# A nanobody against RNA polymerase subunit sigma

The target was RNA polymerase subunit sigma from Myxococcota: MGTDAARAADRSLARRCAAGDADAQRALFRAHRERVHVVLYRILGTNREMEDLAQEAFLEIFRSLPRFRGEAQLSTWVDRITTRVATRHLRRKKGTPARLEAVAELVDGDDPARTVELREVARRLYGVLDALSPEMRIAYALHVVDGRPLREVAKLTDATLVATKTRVWRARRAVEARAARDPVLAEWVG

The starting nanobody, numbered sequentially like the target, was: QVQLVETGGGLVQPGGSLRLSCTASGFPFYSYMMNWVRQAPGKGLEWLSGIFPILGYTYYADSVKGRFTISRDNAKNTLYLQMNSLQPDDTAVYFCARTGSRPLDDPDAYWGQGTQVTVSS

Predicted starting complex, target first:
């Protein structure tokens, strides 16, 4: 029941945005800004390009709204576009090191020792991911870092479920191989 | 085969504490989101808390925030729920679940058998 109402609201917002309603455009931006930033942080780790990438994602979101049919939630549509923007970025730019800011932002300082530990683990993890193909990195980040089911990851990356499983499996192998010689990472990889 | 086994339930007085454990096998535990969900007598499922894979970010339902703490030990393939300040309305069967970010709406979810928690004076 709630999903029908949510879809109707999504369709109404999308239509108003496509018609140039400035208040609707601001509402969509506010409702999804944090979501776009979190997805980008999970895929890329923190870097100073986050603001530019978020802007690129929203430009593409607004450009694509006339094609939004409401068959899925608007948030799913936003995630697919954000993932595509991240993919293009990774294809243009290799070796971006992990940043601690995403980890610190999500942990919120409840345990300073855990925050320092998380920053170190994240740096080592994203260092491994920097060596992977963009497709492997994105599938791993969405599934293993962001916790999404493999079927959802397949949809977000426009891939088959089989291809998605293979990408995650290969990325896991790379991370586990590094963990075998890295005690800091090993405690977290299992 | 995927297996999730909850332990640590039991009878406790109001205001008391319990720590639930969930031991996982048959999958790379560190790479999956894990959740705690409960079902009170005659009620539907209520999501309580989730913990993200590998980096372990946590989040909580408002009804348990501040009283319950989720944690995981990836080296031991074990998920935990520390429950403090328990009240009679916390009485339920508690399930550990391997799910995505929307645990009550994930067709690929795996659930444990559950462990009974009873809060009664």
């Amino acid at each position: 029941m709630g999903t029908d109402a949510a879809r109707a609201a999504d369709r109404s917002l999308a239509r108003r945005c496509a018609a140039g309603d400035a208040d609707a455009q601001r509402a969509l931006f506010r409702a999804h800004r944090e979501r776009v930033h979190v997805v980008l942080y999970r895929i890329l780790g923190t870097n100073r390009e986050m603001e530019d990438l978020a802007q690129e994602a929203f430009l593409e979101i607004f450009r694509s709204l006339p094609r939004f049919r409401g068959e899925a939630q608007l948030s799913t549509w936003v995630d697919r576009i954000t993932t595509r923007v991240a993919t293009r970025h990774l294809r243009r730019k290799k070796g971006t090191p992990a940043r601690l800011e995403a980890v610190a932002e999500l942990v919120d300082g409840d345990d300073p020792a855990r925050t320092v530990e998380l920053r170190e683990v994240a740096r080592r993890l994203y260092g491994v991911l920097d060596a992977l193909s963009p497709e492997m990195r994105i599938a791993y980040a969405l599934h293993v870092v962001d916790g999404r089911p493999l079927r959802e990851v397949a949809k977000l990356t426009d891939a088959t479920l089989v291809a998605t499983k293979t990408r995650v499996w290969r990325a896991r192998r790379a991370v586990e191989a590094r963990a075998a010689r890295d005690p800091v990472l090993a405690e977290w990889v299992g | 085969q995927v297996q999730l086994v909850e332990t640590g339930g039991g009878l406790v007085q109001p205001g008391g504490s319990l720590r639930l454990s969930c031991t996982a096998s048959g999958f790379p535990f560190y790479s999956y989101m894990m959740n705690w969900v409960r079902q009170a007598p005659g009620k539907g499922l209520e999501w309580l808390s989730g913990i993200f894979p590998i980096l372990g970010y946590t989040y909580y339902a408002d009804s348990v925030k501040g009283r319950f703490t989720i944690s995981r030990d990836n080296a031991k393939n074990t998920l935990y729920l520390q429950m403090n300040s328990l009240q009679p309305d916390d009485t339920a069967v508690y399930f550990c679940a391997r799910t995505g970010s929307r645990p009550l709406d994930d067709p690929d979810a795996y659930w444990g058998q559950g462990t009974q928690v009873t809060v009664s004076s």

All structures and binding effects here were computed, and experiments might show something different.

## CDR1 and CDR2

Our first candidate combined Y30K and I54W. Binder Y30 lay against target R172, E176 and V189, hydrogen bonding to E176, while binder I54 rested on target L125, V144 and V145. Once both mutations were in the sequence, predicted affinity was lower, so the starting design remained the parent. The candidate had no reliable pose, leaving the cause open.

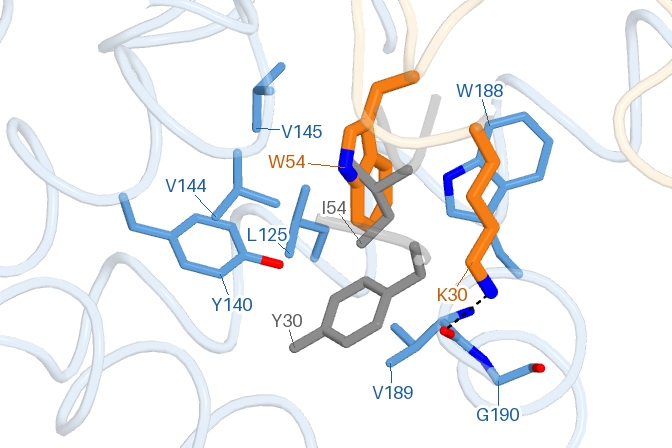
I54W and Y30K near target L125, V144, V145 and V189, with old side chains in gray, new ones in orange and target residues in blue. In every panel, a dashed line is a polar contact in that particular model; the discussion ignores those that don't recur across predictions.

Next came S31I with Y32W. Binder S31 touched target V144 and hydrogen bonded to R172, and binder Y32 leaned on target H143. For this binder, the pair was predicted to hinder binding. It could not be placed with confidence; perhaps the larger side chains lacked room.

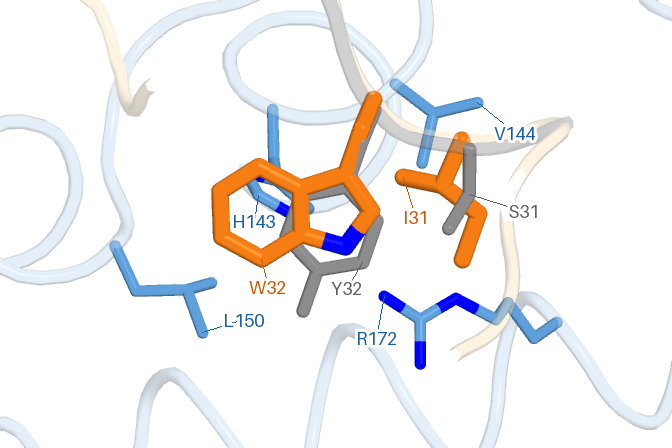
S31I and Y32W laid onto the parent's pose, beside target H143, V144 and R172.

Then came Y30K alone, removing the tyrosine that met target R172, E176 and V189. As a result, modelled affinity decreased. No dependable pose emerged, but the starting arrangement plausibly relied on the ring or its hydrogen bond.

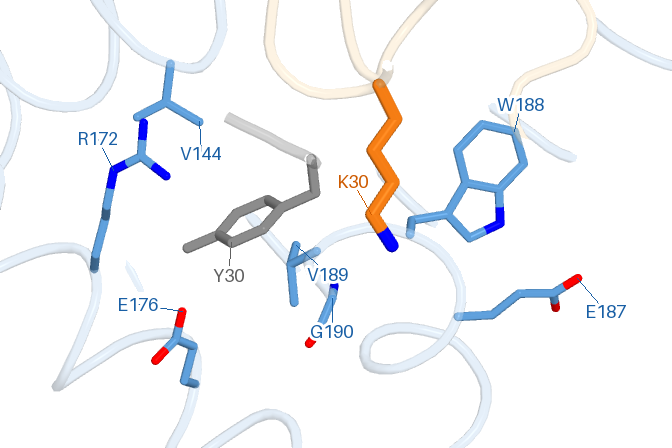
Y30K among target R172, E176, E187 and V189.

The next candidate paired Y30K with F52T, replacing a binder phenylalanine that lay against target D146. With both in place, predicted affinity was far higher, and this became the parent. The pose shifted: binder T52 hydrogen bonded to the target's V145 backbone while staying against D146, and binder Y59 gained a hydrogen bond to D146. Binder K30 only grazed target E187 and G190, and binder P28, S31 and P53 lost packing.

Since Y30K alone had fared poorly, F52T made the difference, at least alongside K30. A small polar side chain probably suited the aspartate and exposed backbone better than a bulky ring.

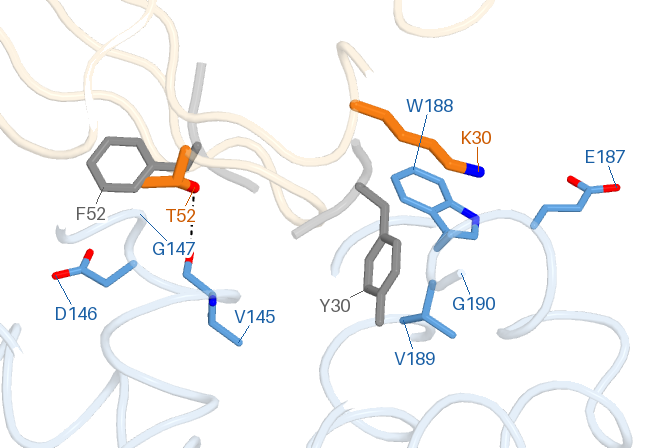
Y30K and F52T with target V145, D146, E187 and G190.

On that parent came K30S and T99H. Binder K30 skimmed target E187 and G190, and binder T99 skimmed target G147. Together, the mutations were predicted to hinder binding severely. No trustworthy pose remained, and such faint original contacts did not explain the loss.

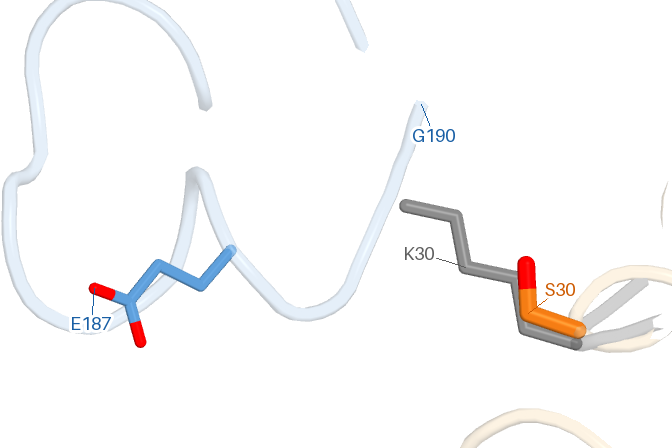
K30S laid onto the parent's pose, near target E187 and G190.

P53I and Y57F followed. Binder P53 brushed target V144, V145 and G147, while binder Y57 sat against target Y41, R42 and V145. As a result of the pair, computed affinity decreased sharply. The pose was uncertain, and losing proline's rigidity could not be separated from losing tyrosine's hydroxyl.

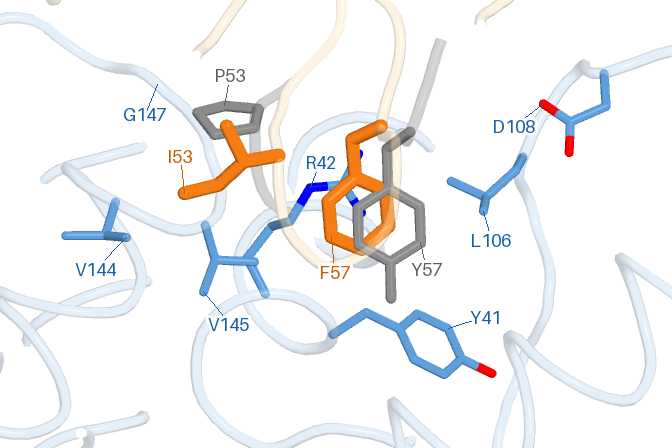
Y57F and P53I around target Y41, R42, V144 and V145.

## The loops around target H143 to P149

In CDR3, G100L replaced a glycine that lightly touched target G147 and P149. Once leucine was in the sequence, predicted affinity was higher, and the mutation was carried forward. L100 itself only grazed target H143, but binder R102 gained a hydrogen bond to the target's D146 backbone. Leucine may have helped indirectly, by restricting a flexible loop.

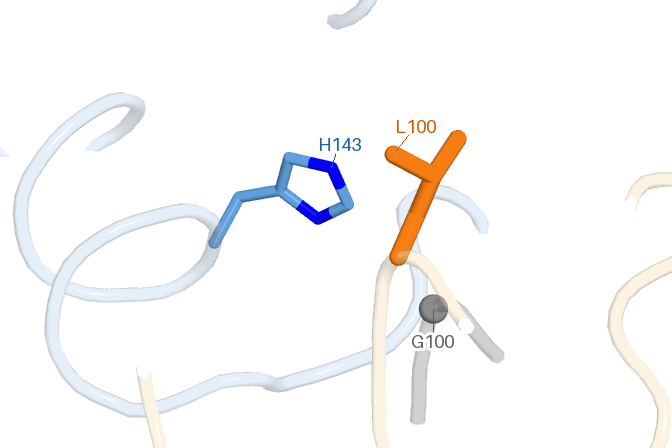
G100L beside target H143, with the old binder laid onto the new pose.

The next candidate carried I54L and T58V. Binder I54 now rested on target V189, while binder T58 had no lasting target contact. For this binder, the mutations hindered modelled binding. L54 merely brushed target Y140, V144 and W188. Binder K30 and S31 lost the parent's hydrogen bonds to the target backbone at A186 and G190, and binder L55 left target V121. Isoleucine's shape may have mattered, although T58V could also have disturbed the loop.

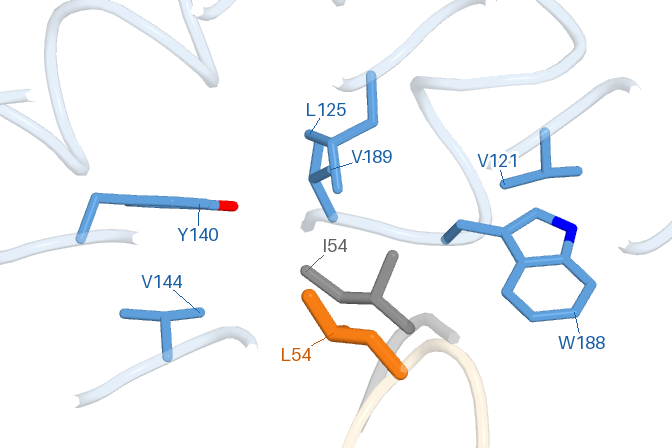
I54L among target Y140, V144, W188 and V189.

S31K and S101H changed the binder serines that respectively bonded to the target's G190 backbone and lay against P149. As a result, predicted affinity decreased. H101 reached target H143, R148 and P149, but K31 only skimmed target V189 and G190. Binder K30 also lost its bond to target A186, and binder L55 left target L125. Those losses apparently outweighed the added packing.

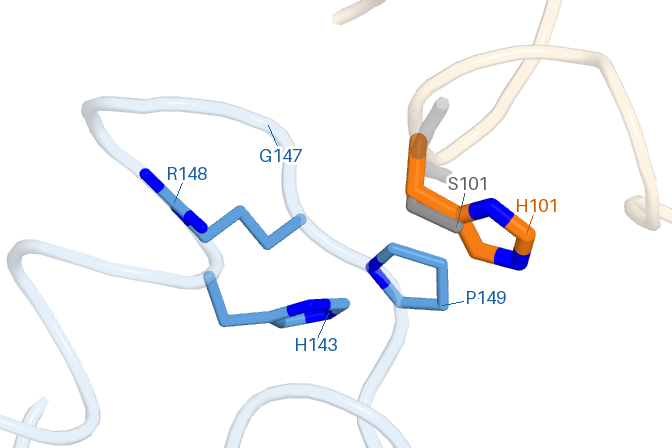
S101H with target H143, R148 and P149.

Then Y57F was paired with S101T. Binder Y57 contacted target R42, P112 and V145, and binder S101 contacted target P149. With these mutations present, computed affinity was lower. F57 met target R42, L106 and V145, and T101 met target G147, R148 and P149. Binder L55 also reached target L106, but binder K30, S31 and I54 lost their hold on the target's C-terminal end, a likely cost that could not be assigned to either mutation.

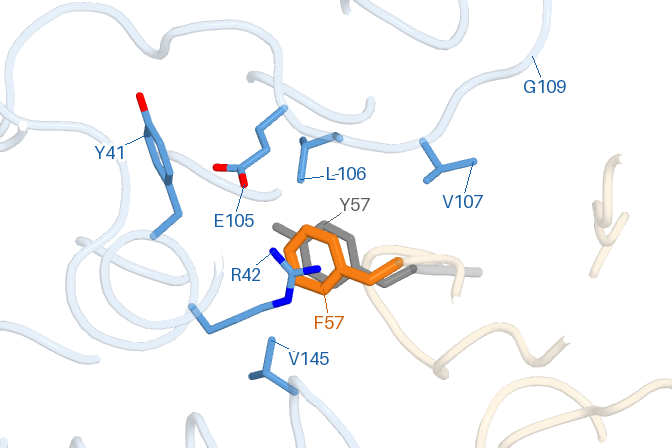
Y57F near target R42, L106 and V145.

## CDR2 at target V145

Y57T alone removed the binder ring that lay against target R42, P112 and V145. It was predicted to hinder binding greatly. No convincing pose was obtained. Threonine was probably too short to span a surface where an aromatic ring could lie against both arginine and valine.

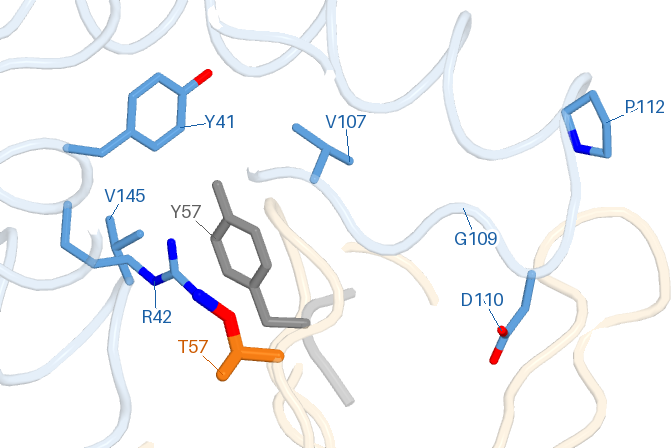
Y57T with target R42, P112 and V145.

T52S took just a methyl group from the binder residue bonded to the target's V145 backbone. As a result, modelled affinity fell steeply. Serine kept that hydrogen bond, yet binder K30, S31 and I54 lost their contacts with target A186, G190 and V189. Threonine's branched shape may have held the loop in a position that supported those more distant contacts.

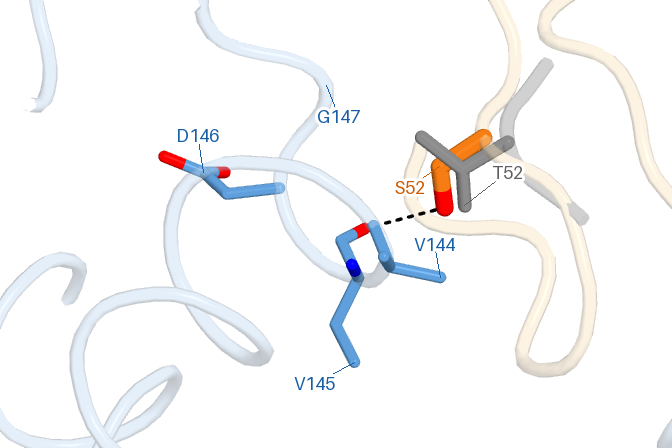
T52S beside target V144, V145, D146 and G147.

Next door, P53A replaced a binder proline that scarcely reached target V144. Once alanine was in the sequence, predicted affinity was about unchanged, and the parent was kept. A53 brushed target V144 and V145, suggesting that the proline ring was dispensable when the replacement was small.

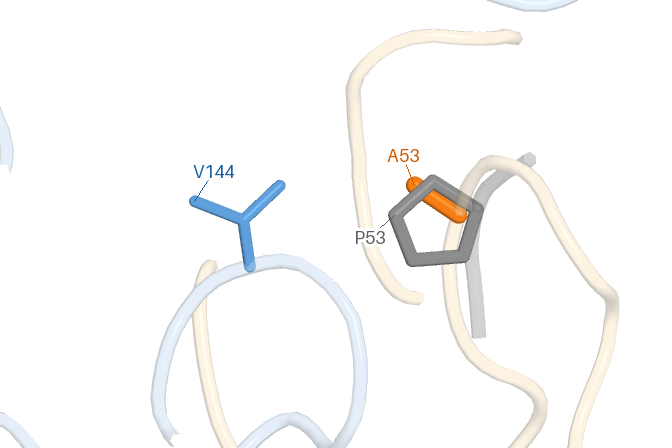
P53A beside target V144.

T52A came with S101P, altering the binder's hydrogen bond donor to the target's V145 backbone and its contact with target P149. For this binder, the pair hindered computed binding. Both new residues touched the target only lightly. Binder S31, M33 and P53 gained contacts, but binder R102 lost its salt bridge to target D146 and its hydrogen bonds to the D146 and G147 backbone. Losing that polar network was the likely cost, whichever mutation caused it.

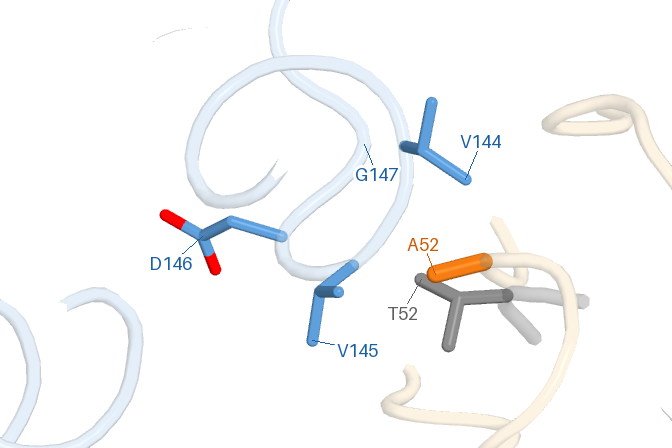
T52A with target V145, D146 and G147.

## CDR3 along target D146 to R151

P28T and P103D replaced binder prolines: P28 had no persistent target contact, and P103 rested on target P149. As a result of these mutations, predicted affinity increased, and both entered the parent. D103 stayed against P149 and formed a salt bridge with target R151, although binder S101 eased away from P149. T28 still made no steady contact. The charge pair was the likelier explanation, but neither mutation was tested alone.

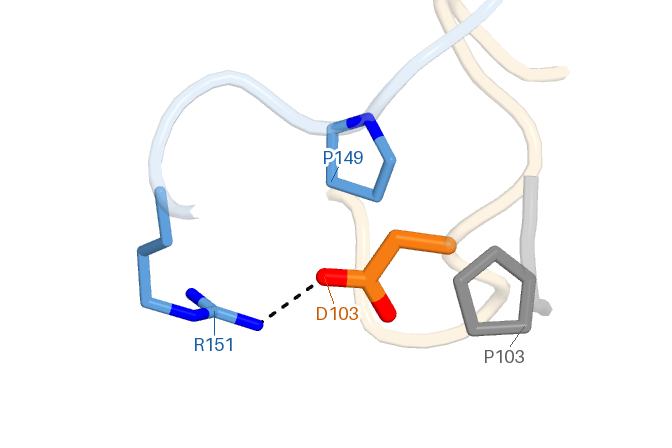
P103D with target P149 and R151.

S101L enlarged a binder serine that now skimmed target H143, G147, R148 and P149. With leucine there, modelled affinity was far lower. L101 settled against P149, and binder M33 and P53 gained packing, but binder R102 no longer lay against target G147. The bulk may have displaced this neighbouring arginine, though the contacts hardly explained so large a drop.

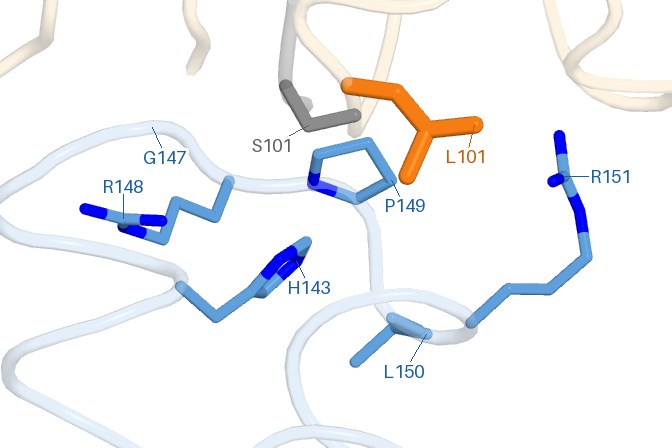
S101L among target H143, G147, R148 and P149.

S101E and R102D made that stretch of CDR3 acidic. Beside the lightly engaged S101, binder R102 formed a salt bridge with target D146 and hydrogen bonded to the D146 and G147 backbone, despite the like charge of target R148 nearby. The pair was predicted to hinder binding severely. E101 grazed target H143 and L150, while D102 met target L150 and paired with K165. Binder K30, S31 and Y59 lost their bonds to the target backbone. Repulsion from D146 plausibly redirected the loop, and the new contacts did not compensate.

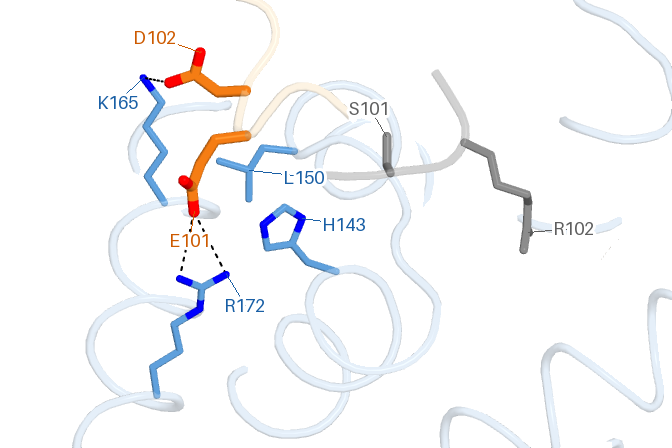
R102D and S101E near target H143, L150 and K165, with the old binder laid onto the new pose.

## The whole interface

The best design carried P28T, Y30K, F52T, G100L and P103D. Its interface was confidently modelled, and it was predicted to bind far better than the start. Its sequence was: QVQLVETGGGLVQPGGSLRLSCTASGFTFKSYMMNWVRQAPGKGLEWLSGITPILGYTYYADSVKGRFTISRDNAKNTLYLQMNSLQPDDTAVYFCARTLSRDLDDPDAYWGQGTQVTVSS

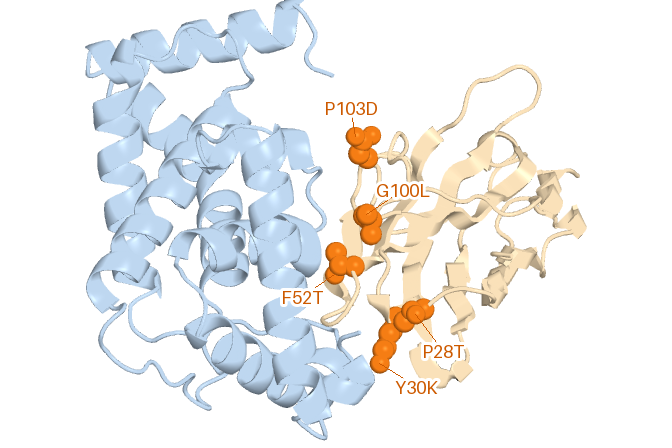
The final complex, with the target in pale blue, the binder in pale orange and side chains that differ from the start as orange spheres.

So what did this target want? The predictions favored a polar grip on target V145 to R151. The binder supplied threonine at 52 for the V145 backbone, tyrosine at 59 and arginine at 102 for D146, and aspartate at 103 opposite R151. Leucine at binder position 100 seemed to support that grip indirectly.

They also favored nonpolar packing alongside it: binder L55 on target V121, A122 and L125, binder I54 on target V189, and the binder's aromatic Y57 against target R42 and V145. Binder K30 and S31 held the target backbone at A186 and G190, bonds that several poorer candidates lost.

On the binder, the predictions argued against phenylalanine or serine at 52, a short side chain such as threonine at 57, leucine at 101, and acids at 101 and 102 together. No candidate that replaced S101 improved on its parent, so the favored choice there was a small serine that left the contacts of R102 intact.